# Heavy and light chain mutations at the interface with a Laroyevirus minor capsid protein

The target is the minor capsid protein of a Laroyevirus, possibly a single domain of it.

Target sequence: MAEAFESTVTLAGHDALTRILISAGLNAPAVLGDVLYREGQLAFRQTQKEVPVKWGNLKNSGRLHPPKQAGTDVEVLITYGSTAVKYAAAVHEKNKNYKNGRKWKYVHDPVVARADGMEGRIVKRIQRSMTP

Starting antibody Fv, with each chain numbered sequentially: VH: EVQLLESGGGLVQPGGSLRLSCAASGFNFEEYGMSWVRQAPGKGLEWVSTIDGIVDRTYDAESVKGRFTISRDNSKNTLYLQMNSLRAEDTAVYYCAKDLFLDDLDDDTEIEAPWGQGTLVTVSS VL: QSALTQPRSVSGSPGQSVTISCTGTRSDVGNFLYVSWYQQHPGKAPKVIIYDVSRRASGVPDRFSGSKSGNTASLTISGLQAEDEADYYCSARGIGRLLFGGGTKVTVL

This is the structural model for those sequences.
């Protein structure tokens, strides 16, 4: 089934993280999925605070998708829009003034902000759980 | 200070229904997932159901799938468990717990994540 | 069967150390990144002792420590005291799952 692609952004893992997980004796695909999903939840939280809410349908169309294999990486997707809410991309890409911290780029900006420093946060979590 | 208080337990006949509540305070309730965990008399801990924060996605243990429904009311900081088609093997103390999955790793502060004291559900004829 | 395997019981004398193991038994749960340990005295609610594998919860003495190597997590109680006699559960949290071990009874001799 086709996803609603009105506004879509991804978080993805890297080969370096996979190698670190394997060296620690962890199941790399499952662990990477879990940590990327955690980062995705935090990004999604911010998208919910920023998405325009005039009628509520746009906010309610937001989805954080389970992690999936994407080539050699694991990725987590955030989408807004649906067959019933087709204007998500237009609202995302049009710079308008909204109230209460709501704004355009309501998926892109939170995801980019969360992606900053993400690898360091994941490595720190893994190191917390490792025994040399 | 994180506090959780379960209520709604009691004696019910097989096939009956109960609704459990868990009043939460001391944290931003809507941003965290919550779980129900039960313990039958003399037995270990058994996961029952979880609701994610933020996205409100739910997950049920196979033993309760289709019979129990976890839900939350963020305006009341309250977690619920609707239990239908109750069976004798559902007899247990039911605990609610804050989900630790969403805790921020960058915060080095020791966490306070108590469970509630539990509410007893007895399913007996 | 439990997805996380713990010994049924361990025992030690006061002042000794005991270690409780927690091992994944399924390939889909070999991921122990979010491992917690709970202590439960008879008639009481479970109490979080360790979260994120090795982090002590607030108020937990430093004689409790957690570690992990591969698919096995460990809780170590050093300087064993009478009040440490309790049931101990490990748990692992992943997307859509919260798994518990079968529990280990610690006896102080």
């Amino acid at each position: 089934m086709a996803e609603a692609f009105e506004s879509t952004v991804t978080l993805a893992g890297h080969d370096a993280l996979t190698r670190i997980l394997i060296s620690a004796g962890l199941n790399a695909p499952a662990v990477l999925g879990d940590v990327l999903y955690r980062e995705g939840q935090l990004a999604f939280r911010q998208t919910q605070k920023e998405v325009p809410v005039k009628w509520g349908n746009l906010k309610n169309s937001g989805r954080l998708h389970p992690p999936k294999q994407a080539g050699t990486d694991v990725e987590v997707l955030i989408t807004y829009g649906s067959t019933a809410v087709k204007y998500a991309a237009a609202v995302h890409e049009k710079n308008k003034n909204y109230k209460n911290g709501r704004k355009w780029k309501y998926v892109h900006d939170p995801v980019v902000a969360r992606a900053d420093g993400m690898e360091g946060r994941i490595v720190k979590r893994i190191q917390r759980s490792m025994t040399p | 200070e994180v506090q959780l208080l379960e209520s709604g337990g009691g004696l019910v006949q097989p096939g009956g229904s109960l609704r459990l509540s868990c009043a939460a305070s001391g944290f931003n309730f809507e941003e965290y997932g919550m779980s129900w965990v039960r313990q039958a008399p003399g037995k270990g801990l058994e996961w029952v159901s979880t609701i994610d924060g933020i996205v409100d996605r739910t997950y049920d243990a196979e033993s309760v799938k289709g019979r129990f429904t976890i839900s939350r009311d963020n305006s009341k900081n309250t977690l619920y468990l609707q239990m239908n088609s109750l069976r004798a093997e559902d007899t247990a103390v039911y605990y609610c717990a804050k989900d630790l999955f969403l805790d921020d790793l960058d915060d080095d502060t020791e966490i306070e994540a108590p469970w509630g004291q539990g509410t007893l559900v007895t399913v007996s004829s | 069967q439990s997805a996380l395997t713990q010994p049924r019981s361990v025992s030690g004398s006061p002042g000794q150390s005991v270690t409780i193991s927690c091992t994944g038994t399924r390939s889909d749960v070999g991921n122990f990144l979010y491992v917690s340990w709970y202590q439960q005295h008879p008639g009481k609610a479970p109490k979080v002792i360790i979260y994120d594998v090795s982090r002590r919860a607030s108020g937990v003495p430093d004689r409790f420590s957690g570690s992990k190597s591969g698919n096995t997590a460990s809780l170590t109680i050093s300087g064993l005291q009478a009040e440490d006699e309790a049931d101990y559960y490990c748990s692992a949290r992943g997307i859509g799952r919260l798994l518990f071990g079968g529990g280990t009874k610690v006896t102080v001799l």

All structures here are computed models, and every binding effect is inferred from those models and their interface scores, not measured.

## Heavy CDR-H2 and CDR-H3

The opening mutant carries V55I in CDR-H2 and L102F in CDR-H3, both on the heavy chain. It ranks worse than the template, which stays as it was. In the template, heavy Val55 packs against target Phe44 and Leu64, while heavy Leu102 covers target Arg38 and Gln41 and also hydrogen-bonds to Arg38 through its own backbone. Ile55 keeps no steady contact with the target. Phe102 holds the backbone bond but loses the side-chain packing. A new salt bridge between heavy Asp104 and target Arg114 does not offset this in the ranking. Both replacements are bulkier than the originals, and the extra size may be poorly accommodated, though the two effects cannot be separated.

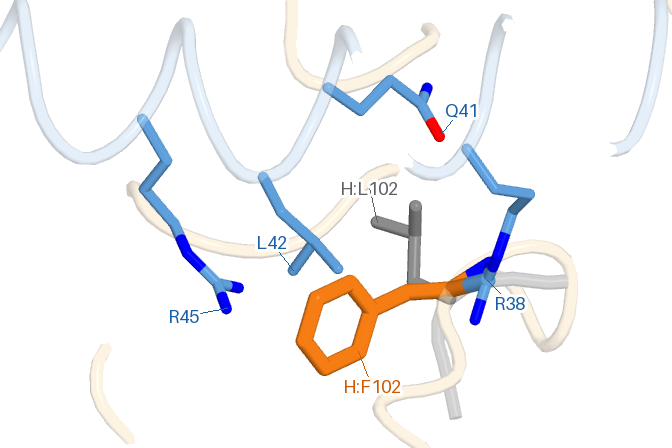
Heavy L102F with target Arg38, Gln41, Leu42 and Arg45; the old side chain is gray, the new one orange and the target's residues blue. Only one of the repeated predictions is pictured each time, with dashes for its possible hydrogen bonds; the text counts only contacts that most of the models share.

The next mutant combines heavy D52Q in CDR-H2 with heavy D106S in CDR-H3. It is predicted to bind worse, so the template is unchanged. Asp52 makes only marginal contact with target Tyr37 and Gln41, whereas Asp106 lies against target Arg121. The model places neither Gln52 nor Ser106 with confidence. Both mutations remove a negative charge, and losing one beside Arg121 is a plausible cost.

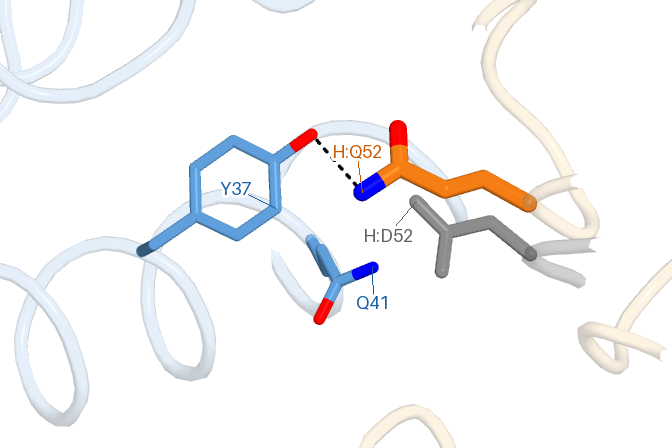
Heavy D52Q beside target Tyr37 and Gln41.

## CDR-H1, CDR-H2 and the light chain loops

Here heavy E31T in CDR-H1 is paired with light L33Y in CDR-L1. This mutant ranks far worse, and the template is kept. Heavy Glu31 forms salt bridges with target Arg45 and Lys49, packs against Arg45 and bonds to it through its backbone. Light Leu33 sits on target Val31, Arg125 and Ile126. Neither new residue has a dependable position in the model. Threonine has no charge to offer the two basic target residues, which probably contributes to the drop. The larger, more polar tyrosine may also suit the Leu33 site poorly, but the pair does not show how the loss is shared.

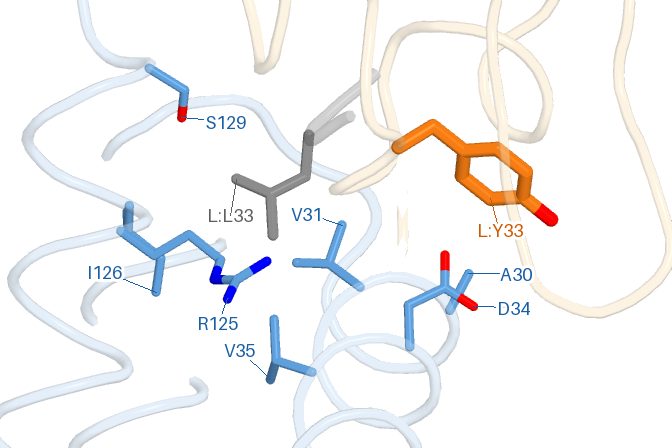
Light L33Y, laid onto the earlier design's pose, with target Ala30, Val31, Asp34, Val35, Arg125, Ile126 and Ser129.

Heavy R57T in CDR-H2 is tested together with light I95P in CDR-L3. By the model, this mutant is much less likely to bind, and it is not carried forward. The side chain of heavy Arg57 hydrogen-bonds to the backbone of target Leu64. Light Ile95 packs against target Asp34, Tyr37 and Pro67, and its backbone bonds to Asp34. Once mutated, neither position can be assigned reliable contacts. Threonine is much shorter than arginine, so it may simply fail to reach Leu64. The share due to proline remains unknown.

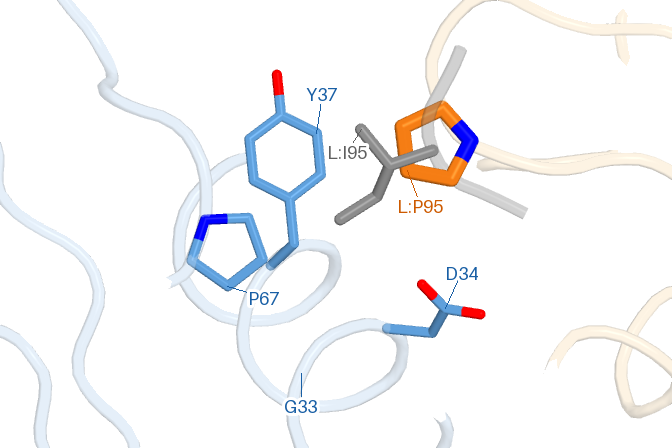
Light I95P with target Gly33, Asp34, Tyr37 and Pro67.

## Heavy Phe101 and its surroundings

Heavy F101V in CDR-H3 and light Y34N in CDR-L1 come together in the following mutant. The pair is expected to reduce affinity, leaving the template in place. Heavy Phe101 packs against target Asp34 and forms a backbone hydrogen bond to target Arg38. Light Tyr34 lies on target Arg125. Val101 and Asn34 are both uncertain in the modelled complex. Each mutation replaces an aromatic ring with a smaller side chain, so lost contact area is a reasonable inference.

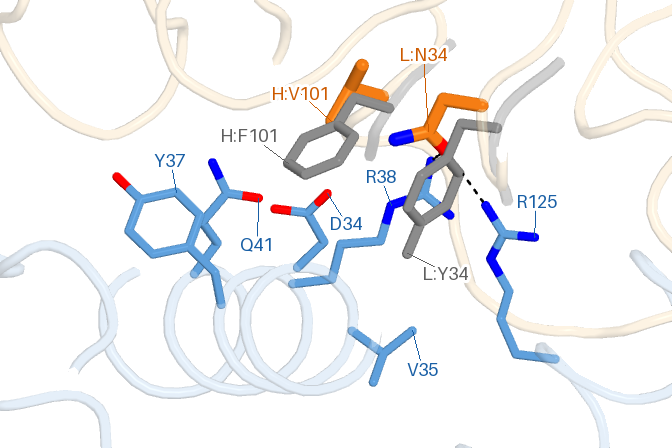
Heavy F101V and light Y34N with target Asp34, Val35, Tyr37, Arg38, Gln41 and Arg125.

Another mutant joins heavy Y59D in CDR-H2 to heavy F101K in CDR-H3. It ranks far lower than the template, which again stands. Heavy Tyr59 only grazes target Tyr37, so its contacts offer little explanation. Phe101 has more to lose, namely its packing on target Asp34 and its backbone bond to Arg38. Neither Asp59 nor Lys101 settles into a trustworthy pose. Lysine gives up the aromatic ring and brings a positive charge close to Arg38, which is likely to be unfavorable.

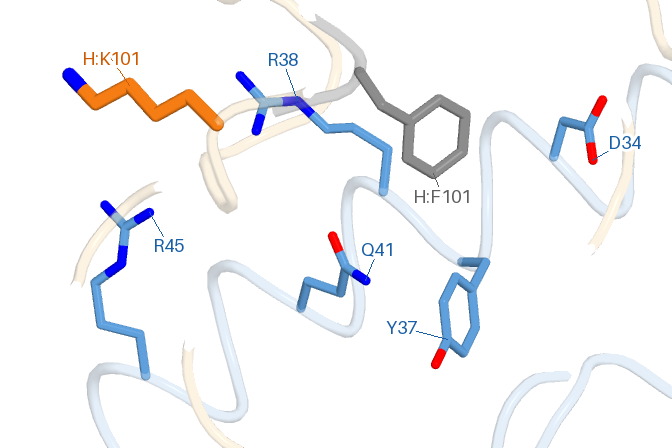
Heavy F101K, laid onto the earlier design's pose, with target Asp34, Tyr37, Arg38, Gln41 and Arg45.

Heavy D52I in CDR-H2 is then combined with light Y34N in CDR-L1. The mutant is predicted to bind far worse and is set aside. Heavy Asp52 touches target Tyr37 and Gln41 only slightly, while light Tyr34 packs against target Arg125. The model is unsure of both substitutes. Isoleucine removes the acidic group near two polar target residues, and asparagine removes the ring over Arg125. Either change could contribute, and the contacts do not rank them.

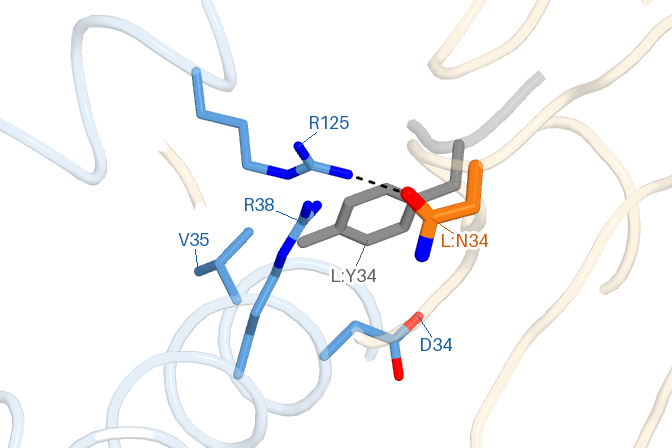
Light Y34N with target Asp34, Val35, Arg38 and Arg125.

The mutant with heavy D52S and heavy F101T changes CDR-H2 and CDR-H3 at once. It ranks far worse, so the template remains the same. Asp52 contributes marginal contacts with target Tyr37 and Gln41. Phe101 supplies packing on target Asp34 and the backbone bond to Arg38. No contact of Ser52 or Thr101 can be relied on. Threonine, like valine and lysine at this position, lacks the aromatic ring, and that shared loss may matter.

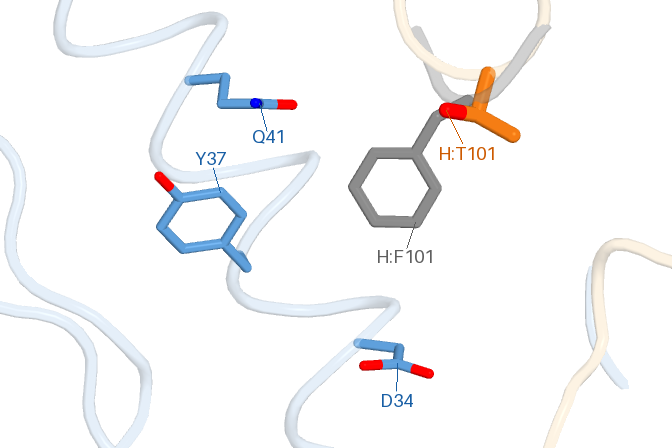
Heavy F101T with target Asp34, Tyr37 and Gln41.

## Heavy Asp108 and light CDR-L1

Heavy D108E in CDR-H3 is paired with light L33F in CDR-L1. This mutant ranks worse, and the template is retained. Heavy Asp108 forms a salt bridge with target Arg128, and light Leu33 packs on target Val31, Arg125 and Ile126. Glu108 preserves the charge, yet the model gives it no secure contact, and Phe33 fares no better. Phenylalanine is apolar like leucine but larger, so size may be a problem at position 33. The contacts do not settle which mutation costs more.

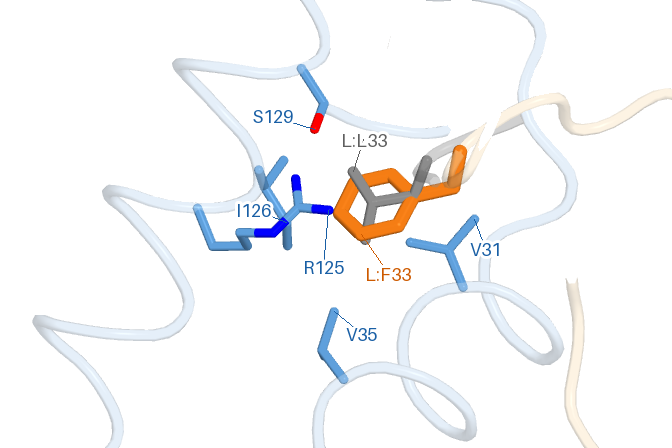
Light L33F with target Val31, Val35, Arg125, Ile126 and Ser129.

Heavy D52L in CDR-H2 and light Y34A in CDR-L1 form the next pair. By the model, this mutant is much less likely to bind, and the template carries on unchanged. The original contacts are the slight ones from heavy Asp52 to target Tyr37 and Gln41, and the packing of light Tyr34 on target Arg125. Neither Leu52 nor Ala34 has a well-defined pose. Alanine leaves very little side chain to cover Arg125, a likely part of the loss.

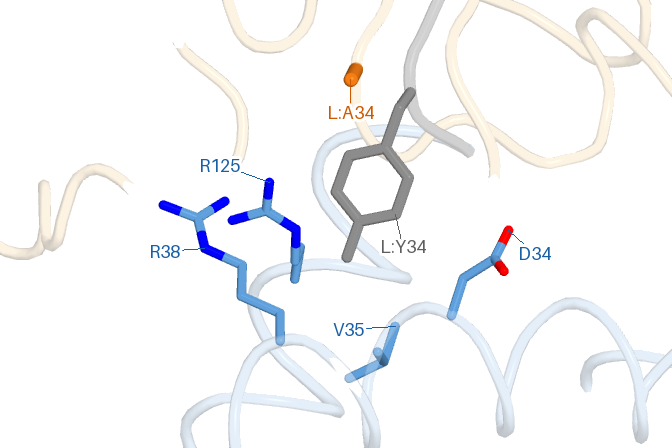
Light Y34A with target Asp34, Val35, Arg38 and Arg125.

## The CDR-H2 loop over Tyr37 and Phe44

Heavy D52E and heavy V55N both fall in CDR-H2. Together they are expected to enhance affinity, and this mutant becomes the new template. Where Asp52 only brushes target Tyr37 and Gln41, Glu52 hydrogen-bonds to Tyr37 and packs against it. Asn55 stays on target Phe44 but gives up Leu64. Nearby, heavy Ile54 gains packing on target Gln48, while light Asn31 loses its contact with Ala30. Glutamate keeps the negative charge of aspartate on a longer side chain, which may explain the firmer hold on Tyr37. The contribution of Asn55 is not isolated.

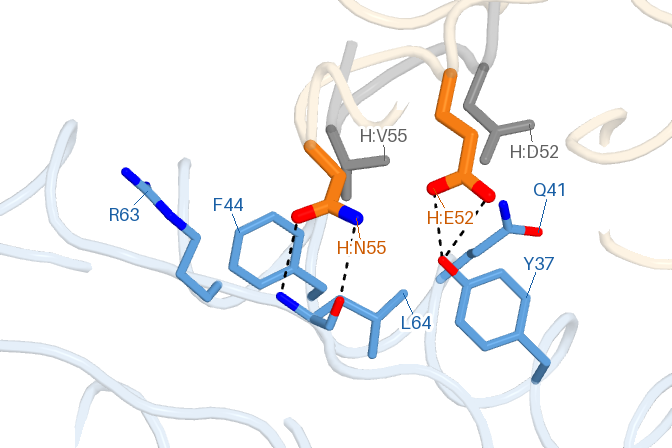
Heavy V55N and D52E with target Tyr37, Gln41, Phe44, Arg63 and Leu64.

On this template, heavy I54P in CDR-H2 is joined by light N31D in CDR-L1. The double mutant ranks better still and replaces the template, which now carries heavy Glu52, Pro54 and Asn55 with light Asp31. Pro54 keeps the packing on target Phe44 and Arg45 but drops Gln48. Light Asp31 exchanges Leu26 for Asn27, bonding to that residue's backbone through its side chain, and remains on Val31. Elsewhere, heavy Glu30 gains a salt bridge with target Lys59, heavy Asn55 a hydrogen bond to Gln41, and heavy Phe101 packing on Arg38. These added polar contacts plausibly support the gain, but they cannot be credited to one mutation.

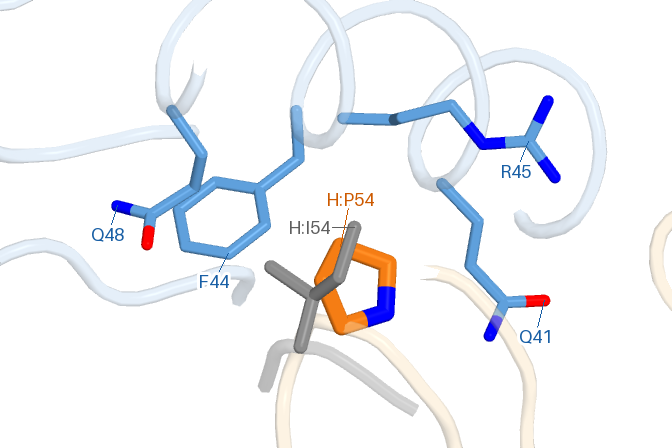
Heavy I54P with target Gln41, Phe44, Arg45 and Gln48.

## CDR-H1, CDR-L1 and the edge of CDR-H2

Heavy E31D in CDR-H1 and light D31N in CDR-L1 are introduced together. The mutant is expected to bind about equally well, so the template stays. Heavy Asp31 keeps its packing on target Arg45 and its salt bridge with Lys49. It trades the salt bridge with Arg45 for a backbone hydrogen bond to the same residue. Light Asn31 still bonds to the backbone of target Asn27 but shifts its packing from Val31 to Leu26. Small contacts from heavy residues 101 to 103 come and go around target Arg38, Gln41 and Leu42. Preserved charge on the heavy chain and preserved polarity on the light chain fit the even result.

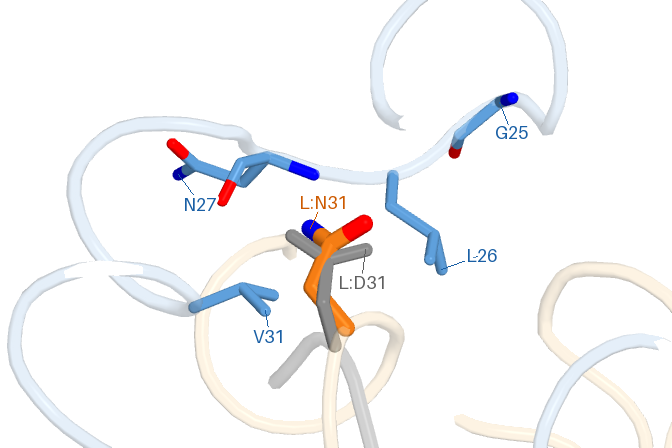
Light D31N with target Gly25, Leu26, Asn27 and Val31.

Heavy N55L in CDR-H2 is combined with light G94K in CDR-L3. This mutant is predicted to bind worse, and the template is kept. Heavy Asn55 hydrogen-bonds to target Tyr37 and Gln41 and packs against Phe44 and Leu64. Leu55 retains Leu64, adds Arg63 and loses the rest. Light residue 94 has only a marginal contact with target Asp34 before and after, and heavy Leu102 gives up its packing on Arg45. Leucine's side chain cannot hydrogen-bond, which probably accounts for part of the decline.

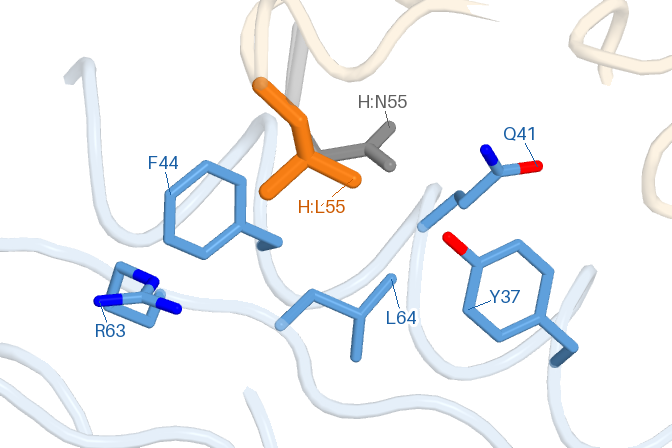
Heavy N55L with target Tyr37, Gln41, Phe44, Arg63 and Leu64.

## The final complex

The best design overall is the template with heavy D52E, I54P and V55N and light N31D. It ranks far better than the starting antibody, although its modelled interface is only moderately confident.

Final design: VH: EVQLLESGGGLVQPGGSLRLSCAASGFNFEEYGMSWVRQAPGKGLEWVSTIEGPNDRTYDAESVKGRFTISRDNSKNTLYLQMNSLRAEDTAVYYCAKDLFLDDLDDDTEIEAPWGQGTLVTVSS VL: QSALTQPRSVSGSPGQSVTISCTGTRSDVGDFLYVSWYQQHPGKAPKVIIYDVSRRASGVPDRFSGSKSGNTASLTISGLQAEDEADYYCSARGIGRLLFGGGTKVTVL

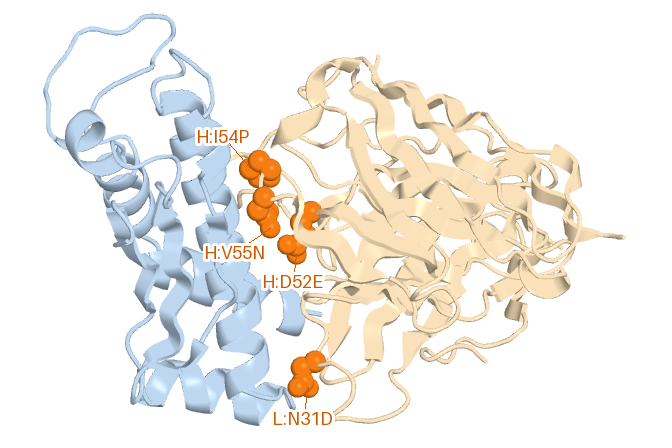
The whole final complex, with the target pale blue, the binder pale orange and the side chains that differ from the start shown as orange spheres.

## What this target wants from a binder

The predictions favor acidic side chains facing the target's basic residues. Heavy Glu31 answers Arg45 and Lys49; aspartate appears tolerated there, while threonine occurs in a much weaker mutant. Heavy Asp106 and Asp108 face Arg121 and Arg128 in the starting model, and the pairs that alter them rank worse.

Around Tyr37 and Gln41, the predictions favor glutamate at heavy 52 and asparagine at heavy 55. Glutamine, serine, isoleucine and leucine at position 52 all appear in weaker mutants, as do isoleucine and leucine at 55. Proline at heavy 54 is compatible with packing on Phe44 and Arg45.

Heavy Phe101 and light Tyr34 are best left aromatic, since every smaller or charged replacement tried belongs to a weaker pair. Light Leu33 is best kept as a compact apolar residue against Val31 and Ile126, avoiding larger rings. Heavy Arg57 and light Ile95 also look worth keeping, and a polar residue at light 31 can reach Asn27. Because every mutant carries two mutations, these preferences remain tentative for any single position.